Antibody mutants against a bacterial antibiotic biosynthesis monooxygenase

Target, antibiotic biosynthesis monooxygenase from Flavobacteriia, numbered from the first residue shown: MTTKVITRLVHLQITIDRCADFEAFVGPRMGRIAAQPGCLGVRLLHGQPGHYFTVSEWVEEKDLEAYRDSSLFAEIWPTVKPWFAAKAEAWTTTQIPF
Starting antibody, heavy and light variable domains, each chain numbered sequentially: VH: EVQLQESGPGLVKPSQSLSLTCTVTGYSITSNYRWNWLRQLPGNKLEWMGYINFLGDTRYNPSLKRRISITRDTSKNQFFLQLNSVTTEDTATYYCARMDTLFSYYIDYWGQGTSVTVSS VL: DIQMTQTTSSLSASLGDRVTISCRASQDILKKLNWYQQKPDGTVKLLIYYADDLDSGVPSRFSGSGSGTDYSLTISNLDQDDIATYFCQQSLGGQYTFGGGTKLEIK

In silico complex, binder last:
């Protein structure tokens, strides 16, 4: 393993009456997240009603920090945060080799 | 719960190295987060010095970069500060701290602080 | 290099008062601003992160506000336990610079 890739997992619960707004706002912006320096990919996943996940991969932890300091993050987070039905959860992980 | 405790000598002579230990209980330093050193200089001047993260990567304040080293002993759940070539301007209260990095970047747990005087 | 300014270094107020502590950044910090409380014995704890989010266990009489370059911490119903020095700190761009602190005293 020459580079320790960071996998960032985010779980969001969105109020049911705002899910369409959430998808309409976040979906088109996913490509801009994927284009952030050091981002190796991002997926937006829908589970049970109101439950969304993002899975993203970053070359280094500091690249994730740079994204969270970006104008894109400042556009997204304040817009979606009022729609949360519960406190957001996140995990910053690394792969266990096997 | 999560606790951080600084330890080390309170008096260091100029031109020598300052060495401090942070002992962490209630959470493994390899599980997540950034593990930081900060100091409070005279006049309430708080300064972030650097961190070692859960992966062992380090980042230092550019003002200290050539003099500072942060390392860890994962088997003891400890991380360490070394500041080389100290002067009286390094006299401060030193804190170790955990930085939450999950949604925004903030220090959620501080050590109690340890006073270090640099004097001949 | 982002500079953080707390123009009021010392503030005196009465029990039960409402006080507001100001913090100004040298540039837009995108709400990446935290507030810390340092008690007279030197112990420090987080009060507020991301400008207006209360840390778990912090009394609701503490609140934060602001955006861009101007931020504030408000303490309502001032209590003896609130005697402390309050620091703002920005976290934009991997820089973690602090304001000079505002010492709160009860008269």
No antibody described here has been made or tested; the structures and the binding effects alike are computed predictions.

1. Report the expected binding outcome of heavy-chain Arg34Tyr + Tyr105Glu relative to the template, which at this point is the starting antibody.
Prediction: Likely much impaired relative to the template, which stays as it is. In the template, heavy-chain Arg34 (CDR-H1) forms salt bridges with target Glu61 and Glu65, while heavy-chain Tyr105 (CDR-H3) packs against target Glu65 and Arg68. The mutant has no reliable modelled pose, so its new contacts are unknown. Losing the positive charge of Arg34 may contribute, but the pair does not show which mutation matters more.

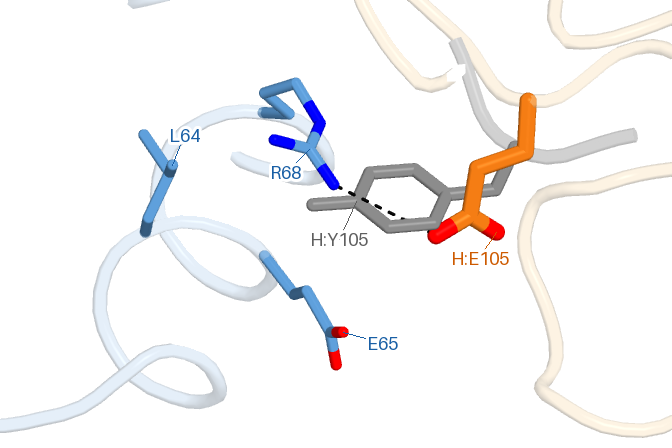
Heavy-chain Tyr105Glu near target Leu64, Glu65 and Arg68, with the old side chain in gray, the new one in orange and the target residues in blue. The close-ups each come from a single predicted structure, whose polar contacts are dashed; the discussion ignores those that don't recur across predictions.

2. What's the binding verdict on heavy-chain Arg34Tyr + light-chain Gly93Asn?
Prediction: Unfavorable, with much weaker binding expected; the template is kept. Heavy-chain Arg34 again gives up its salt bridges with target Glu61 and Glu65. Light-chain Gly93, in CDR-L3, uses its backbone to hydrogen-bond target Asp69. How either new residue sits is uncertain in the model. A neutral Tyr cannot replace the charge pairing of Arg34, which is a possible reason for the loss, though Gly93Asn is not tested separately.

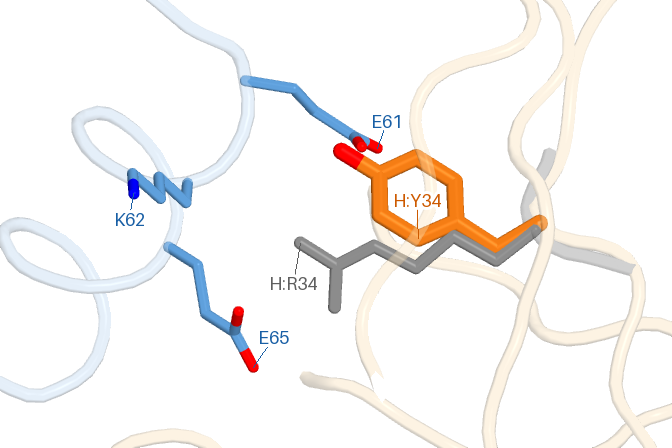
Heavy-chain Arg34Tyr near target Glu61, Lys62 and Glu65, with the mutant laid onto the earlier design's pose.

3. State how the heavy-chain Thr101Lys + Phe103Gln substitution alters the interaction between the antibody and the target.
Prediction: The interaction is greatly diminished, and the template does not change. Both residues lie in CDR-H3. Thr101 only grazes target Arg8, Glu61 and Arg68, but Phe103 packs against target Val10, Trp77, Ala88, Glu89 and Ala90, and its backbone hydrogen-bonds Arg68. The mutant's placement is too uncertain to list replacement contacts. Polar Gln probably suits this largely hydrophobic pocket less well than an aromatic ring does; the share due to Lys101 is unknown.

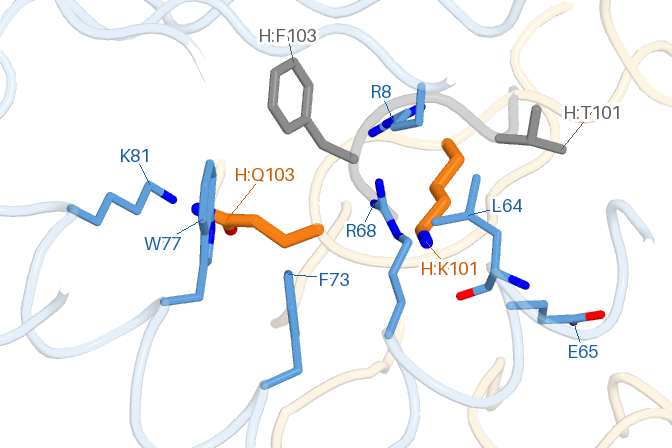
Heavy-chain Phe103Gln and Thr101Lys near target Arg8, Leu64, Glu65, Arg68, Phe73, Trp77 and Lys81, with the mutant laid onto the earlier design's pose.

4. I need an antibody at least as good as the template. Does the heavy-chain Tyr105Glu + light-chain Gly93Asn mutant clear that bar?
Prediction: Yes, and it surpasses it, so both mutations are carried forward in a new template. Heavy-chain Glu105 still packs on target Glu65 and gains a salt bridge with Arg68, although it also lies near the like charges of Glu65 and Asp69. Light-chain Asn93 keeps the backbone hydrogen bond to Asp69. Elsewhere, heavy-chain Asp57 pairs with target Lys4, while light-chain Tyr96 loses its hydrogen bond to Glu65. The new charge pairing with Arg68 plausibly helps, but the two mutations arrive together.

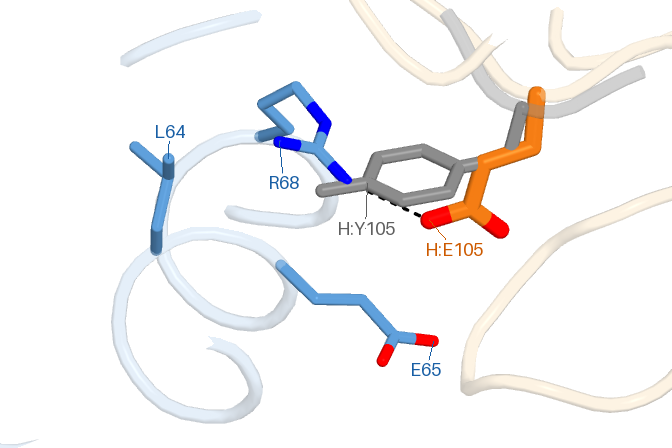
Heavy-chain Tyr105Glu near target Leu64, Glu65 and Arg68.

5. Would heavy-chain Asn53Arg + light-chain Tyr50Ile hurt how this antibody sticks to the target?
Prediction: Yes, it's predicted to hurt badly, and the template stands. Heavy-chain Asn53 (CDR-H2) makes only slight contact with target Glu61. Light-chain Tyr50 (CDR-L2) has the larger role, packing against target Trp77. No dependable pose emerges for the mutant, so the fate of Arg53 is unclear. One likely cost is the aromatic ring at position 50, because Ile is greasy but cannot stack as Tyr can.

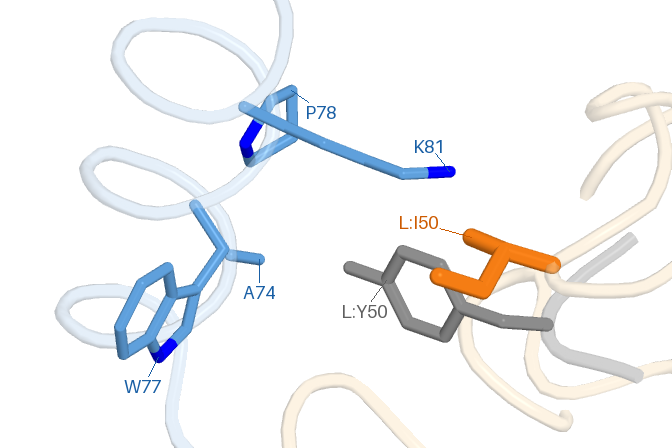
Light-chain Tyr50Ile near target Ala74, Trp77, Pro78 and Lys81.

6. Report the expected binding outcome of heavy-chain Glu105Tyr + light-chain Asp53Ser relative to the template.
Prediction: Likely impaired relative to the template, which is retained. The first mutation restores the starting residue: Tyr105 packs on target Glu65 but has no salt bridge with Arg68. In CDR-L2, light-chain Asp53 pairs with target Lys81, whereas Ser53 makes no steady contact. Some older contacts return, including the light-chain Tyr96 hydrogen bond to Glu65. The loss of two charge pairs is a reasonable explanation, without showing which counts more.

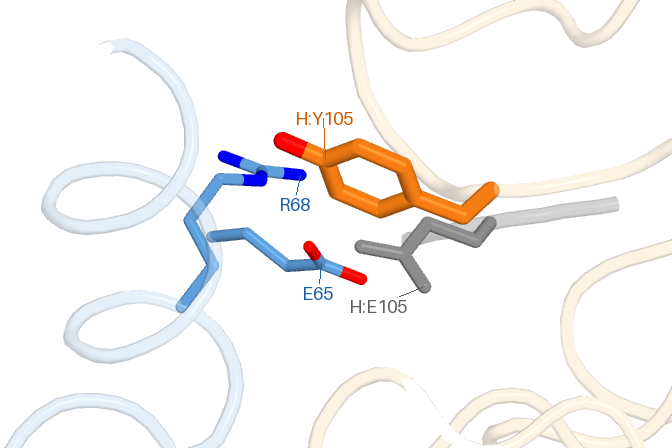
Heavy-chain Glu105Tyr near target Glu65 and Arg68.

7. What's the binding verdict on heavy-chain Phe103Trp + light-chain Gly94Asn?
Prediction: Unfavorable, with weaker binding expected; the template is unchanged. Heavy-chain Trp103 still touches target Ala88 but trades Val10, Trp77, Glu89 and Ala90 for Phe73, Lys81 and Phe84. Light-chain Asn94, in CDR-L3, only brushes Glu65, losing the backbone hydrogen bond that Gly94 makes there. Light-chain Tyr50 also stops packing on Trp77. The larger Trp ring probably does not fit where Phe sits, though the change at position 94 may share the blame.

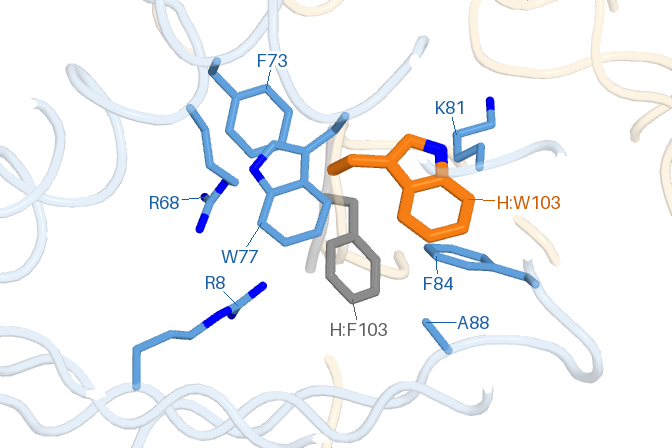
Heavy-chain Phe103Trp near target Arg8, Arg68, Phe73, Trp77, Lys81, Phe84 and Ala88.

8. State how the heavy-chain Arg59Tyr + Leu102Trp substitution alters the interaction between the antibody and the target.
Prediction: The interaction is diminished, and the template holds its place. Heavy-chain Arg59 (CDR-H2) loses its salt bridge with target Glu65, and Tyr59 finds no steady contact. In CDR-H3, Trp102 packs widely, on Val10, Leu12, Trp77, Phe84, Ala88 and Ala90, but Leu102's backbone hydrogen bond to Arg8 is gone. The whole pose shifts, and Phe103 leaves Val10 and Ala88 for Pro78. The bulky Trp may crowd out Phe103, so extra packing need not mean a better predicted fit.

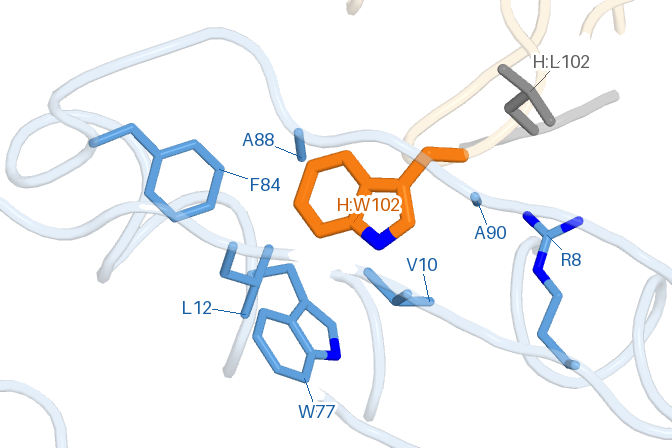
Heavy-chain Leu102Trp near target Arg8, Val10, Leu12, Trp77, Phe84, Ala88 and Ala90.

9. I need an antibody at least as good as the template. Does the light-chain Leu92Ile + Gly94Thr mutant clear that bar?
Prediction: No, it falls short, so the template remains. Both positions are in CDR-L3. Ile92 packs on target Asp69 just as Leu92 does. Thr94, however, barely meets Glu65 and lacks the backbone hydrogen bond made by Gly94. Heavy-chain Glu105 also moves out of the repulsive neighborhood of Asp69, which might have been expected to help. The missing hydrogen bond at position 94 is the more visible cost, though the paired design leaves this unproven.

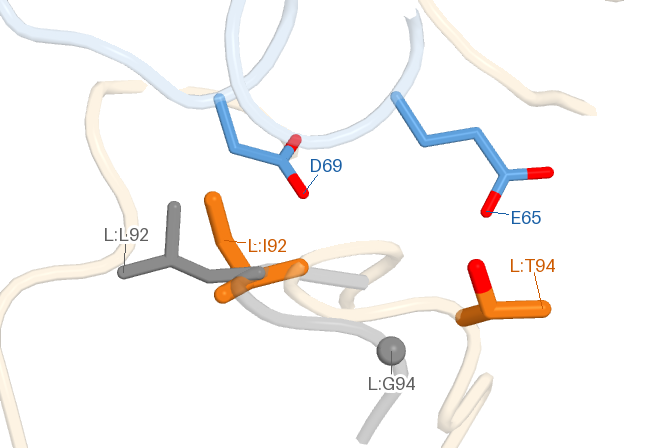
Light-chain Gly94Thr and Leu92Ile near target Glu65 and Asp69.

10. Would heavy-chain Phe103Lys + light-chain Lys32Trp hurt how this antibody sticks to the target?
Prediction: Yes, a large loss is expected, and neither mutation is kept. Heavy-chain Phe103 packs on target Val10, Trp77, Ala88, Glu89 and Ala90. Light-chain Lys32, in CDR-L1, forms a salt bridge with Asp69 and reaches the backbone of Arg68 with a hydrogen bond. The mutant's modelled position cannot be trusted in detail. The swap probably puts a charge where a ring is wanted and removes one where Asp69 wants it.

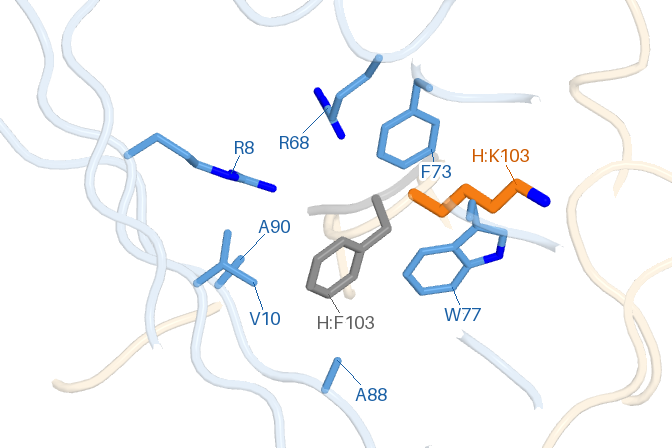
Heavy-chain Phe103Lys near target Arg8, Val10, Arg68, Phe73, Trp77, Ala88 and Ala90.

11. Report the expected binding outcome of light-chain Asp52Ile + Asp53Gly relative to the template.
Prediction: Likely much impaired relative to the template, which goes on unchanged. These neighbors in CDR-L2 both form salt bridges with target Lys81. Ile and Gly carry no charge, so neither can restore that pairing; this is the likely reason for the loss. The model gives no firm placement for the mutant, and removing both acids at once leaves open whether one alone would be enough.

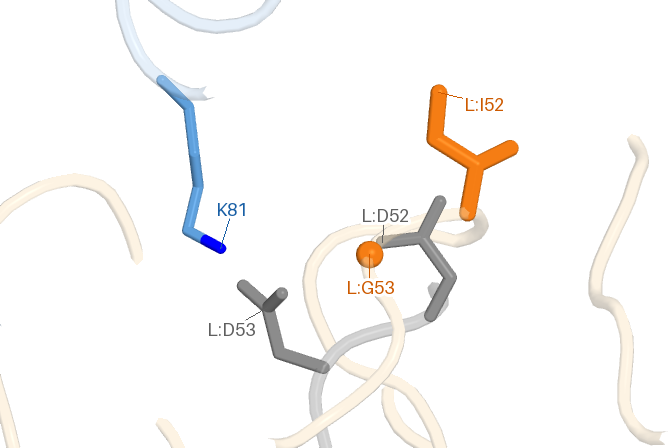
Light-chain Asp53Gly and Asp52Ile near target Lys81.

12. What's the binding verdict on heavy-chain Glu105Arg + light-chain Asn93Gly?
Prediction: Unfavorable, with much weaker binding expected; the template keeps Glu105 and Asn93. Heavy-chain Glu105 pairs with target Arg68 while sitting close to Glu65 and Asp69. Arg105 reverses the charge, so repulsion from Arg68 is a plausible cost, even with acids nearby. Light-chain Gly93 is the starting residue, and there its backbone makes the same hydrogen bond to Asp69 as Asn93 does. The mutant's contacts are not reliably resolved.

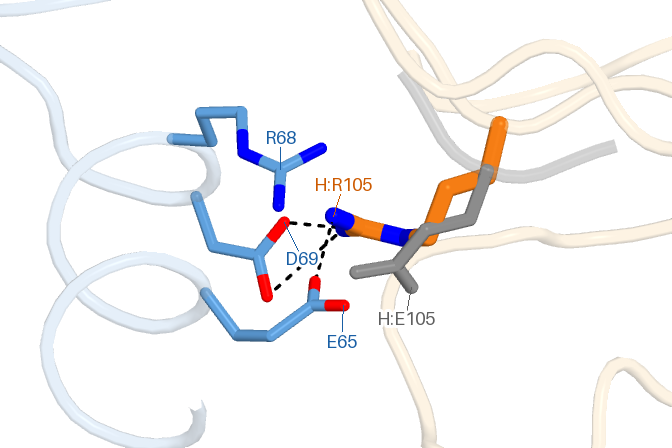
Heavy-chain Glu105Arg near target Glu65, Arg68 and Asp69.

13. State how the heavy-chain Asn53Ala + Phe54Tyr substitution alters the interaction between the antibody and the target.
Prediction: The interaction is diminished, and the template stays. In CDR-H2, Ala53 loses the slight contact with target Glu61. Tyr54 moves from packing on Thr92 to packing on Trp91, and its side chain hydrogen-bonds the backbone of Thr92. Those look like gains, yet the pose shifts: heavy-chain Phe103 leaves Val10, and Asp57 loses its salt bridge with Lys4. Disturbance of these contacts may outweigh the local benefit, but the contacts do not settle the matter.

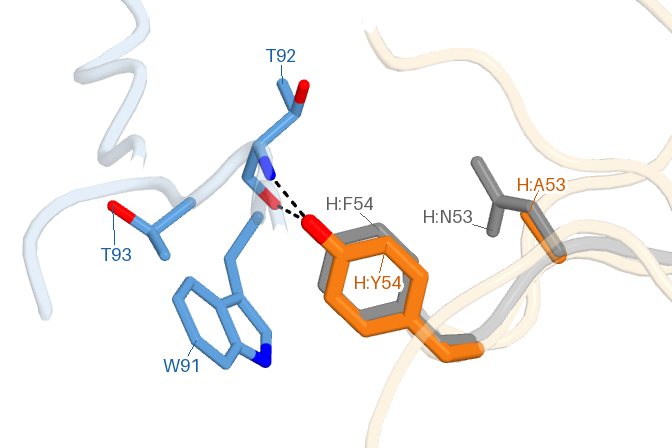
Heavy-chain Phe54Tyr and Asn53Ala near target Trp91, Thr92 and Thr93, with the old antibody laid onto the new pose.

14. I need an antibody at least as good as the template. Does the heavy-chain Arg34Phe + Glu105Asp mutant clear that bar?
Prediction: No, it falls far short, and the template is kept. Arg34 forms salt bridges with target Glu61 and Glu65, though it also lies near the like charge of Arg68. Phe34 can offer neither charge nor a side-chain hydrogen bond to those acids, a likely handicap. Asp105 keeps the negative charge of Glu105 on a shorter side chain. With no trustworthy pose, the effect of that shortening cannot be judged.

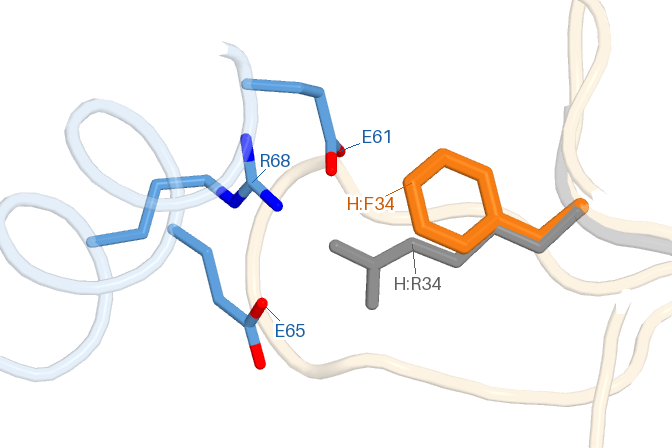
Heavy-chain Arg34Phe near target Glu61, Glu65 and Arg68, with the mutant laid onto the earlier design's pose.

15. Would heavy-chain Arg34Glu + light-chain Gly94Ser hurt how this antibody sticks to the target?
Prediction: Yes, it's predicted to hurt severely, so the template is unaltered. Heavy-chain Glu34 replaces two salt bridges with a like charge close to target Glu61, and repulsion there is a probable cause. Light-chain Ser94 merely skims Glu65, without Gly94's backbone hydrogen bond. The pose shifts as well: heavy-chain Asn32 gains contacts with Ala90 and Trp91, but Phe103 loses its packing on Val10 and Ala88.

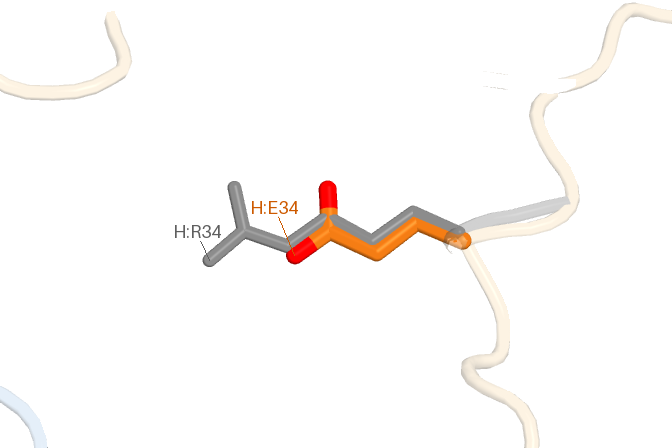
Heavy-chain Arg34Glu, with the old antibody laid onto the new pose and no target residue close enough to be drawn.

16. Report the expected binding outcome of light-chain Tyr49Gly + Asp53Ser relative to the template.
Prediction: Likely impaired relative to the template, which remains in place. Tyr49 is a framework residue that just reaches target Lys87; Gly49 has no steady contact. Ser53 in CDR-L2 hardly meets Lys81, where Asp53 forms a salt bridge. Heavy-chain Phe103 also loses Val10, and the Leu102 backbone hydrogen bond to Arg8 disappears. Neutral Ser cannot pair with Lys81, which probably contributes, but Tyr49Gly is not ruled out.

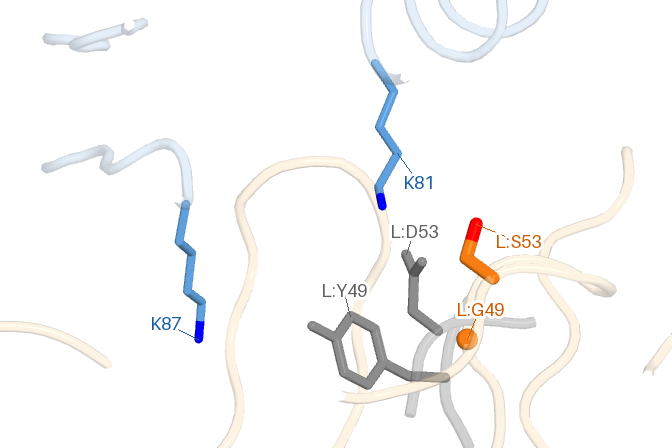
Light-chain Asp53Ser and Tyr49Gly near target Lys81 and Lys87.

17. What's the binding verdict on heavy-chain Arg34Tyr + light-chain Lys31Tyr?
Prediction: Favorable, with stronger binding expected; both mutations enter the template. Heavy-chain Tyr34 swaps salt bridges for hydrogen bonds to target Glu61 and Glu65, and the like charge near Arg68 is gone. Light-chain Lys31, in CDR-L1, has no steady contact, whereas Tyr31 packs on Ala74 and Pro78. Light-chain Tyr50 adds packing on Phe73 and Pro78. These outweigh the loss of heavy-chain Asp57's salt bridge with Lys4, perhaps because the new aromatic ring suits this hydrophobic patch. Arg34Tyr alone is not isolated.

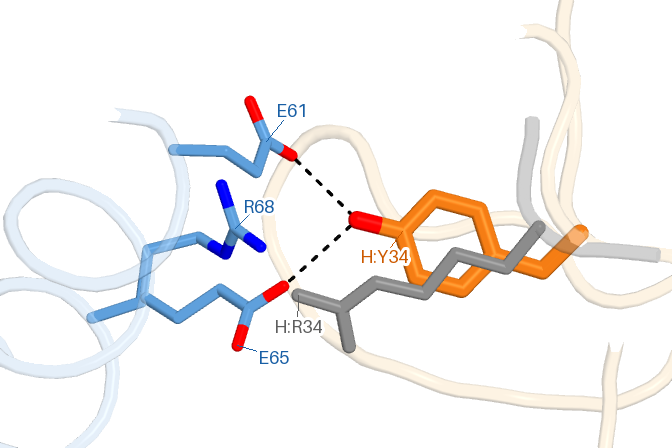
Heavy-chain Arg34Tyr near target Glu61, Glu65 and Arg68.

Which design is the overall best? The last template is, carrying heavy-chain Arg34Tyr + Tyr105Glu and light-chain Lys31Tyr + Gly93Asn. It is predicted to bind far better than the starting antibody, with moderate confidence in its modelled interface.

Final antibody, heavy and light variable domains: VH: EVQLQESGPGLVKPSQSLSLTCTVTGYSITSNYYWNWLRQLPGNKLEWMGYINFLGDTRYNPSLKRRISITRDTSKNQFFLQLNSVTTEDTATYYCARMDTLFSEYIDYWGQGTSVTVSS VL: DIQMTQTTSSLSASLGDRVTISCRASQDILYKLNWYQQKPDGTVKLLIYYADDLDSGVPSRFSGSGSGTDYSLTISNLDQDDIATYFCQQSLNGQYTFGGGTKLEIK

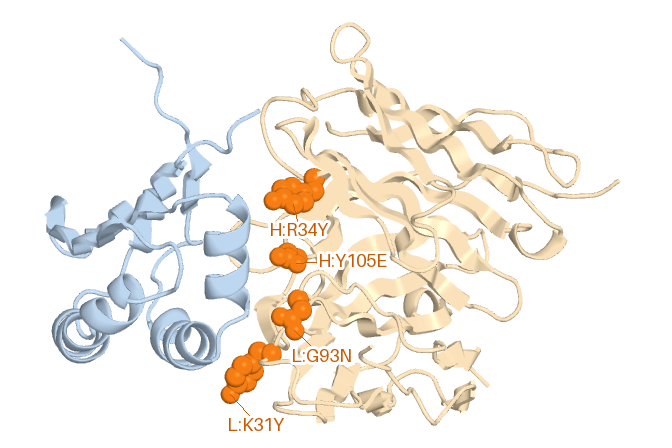
The whole final complex, with the target in pale blue, the antibody in pale orange and the side chains that differ from the start shown as orange spheres.

What does this target want from a binder?
Prediction: The predictions favor an aromatic Phe at heavy-chain 103, packed among target Val10, Trp77, Ala88, Glu89 and Ala90; Gln, Lys and Trp there all appear in weaker mutants. They favor an acid at heavy-chain 105 to pair with Arg68, with Glu the best supported, and a light-chain Lys32 facing Asp69. Light-chain Asp52 and Asp53 suit Lys81, and every mutant that neutralizes Asp53 is predicted to be weaker. Light-chain Tyr50, and Tyr31 beside it, offer rings to the patch around Ala74, Trp77 and Pro78.

Heavy-chain 34 depends on context. It needs a side chain that can engage Glu61 and Glu65, so Phe and Glu look like poor choices, while Tyr loses in two early pairs and succeeds only alongside light-chain Tyr31 in the later template. Light-chain Gly94 is best left alone, since Asn, Thr and Ser each accompany a loss of its backbone hydrogen bond. Also worth avoiding are bulk at heavy-chain 102 and changes that pull Phe103 from its pocket. Most of these mutations were made in pairs, so each lesson is a lead to test singly, not a settled rule.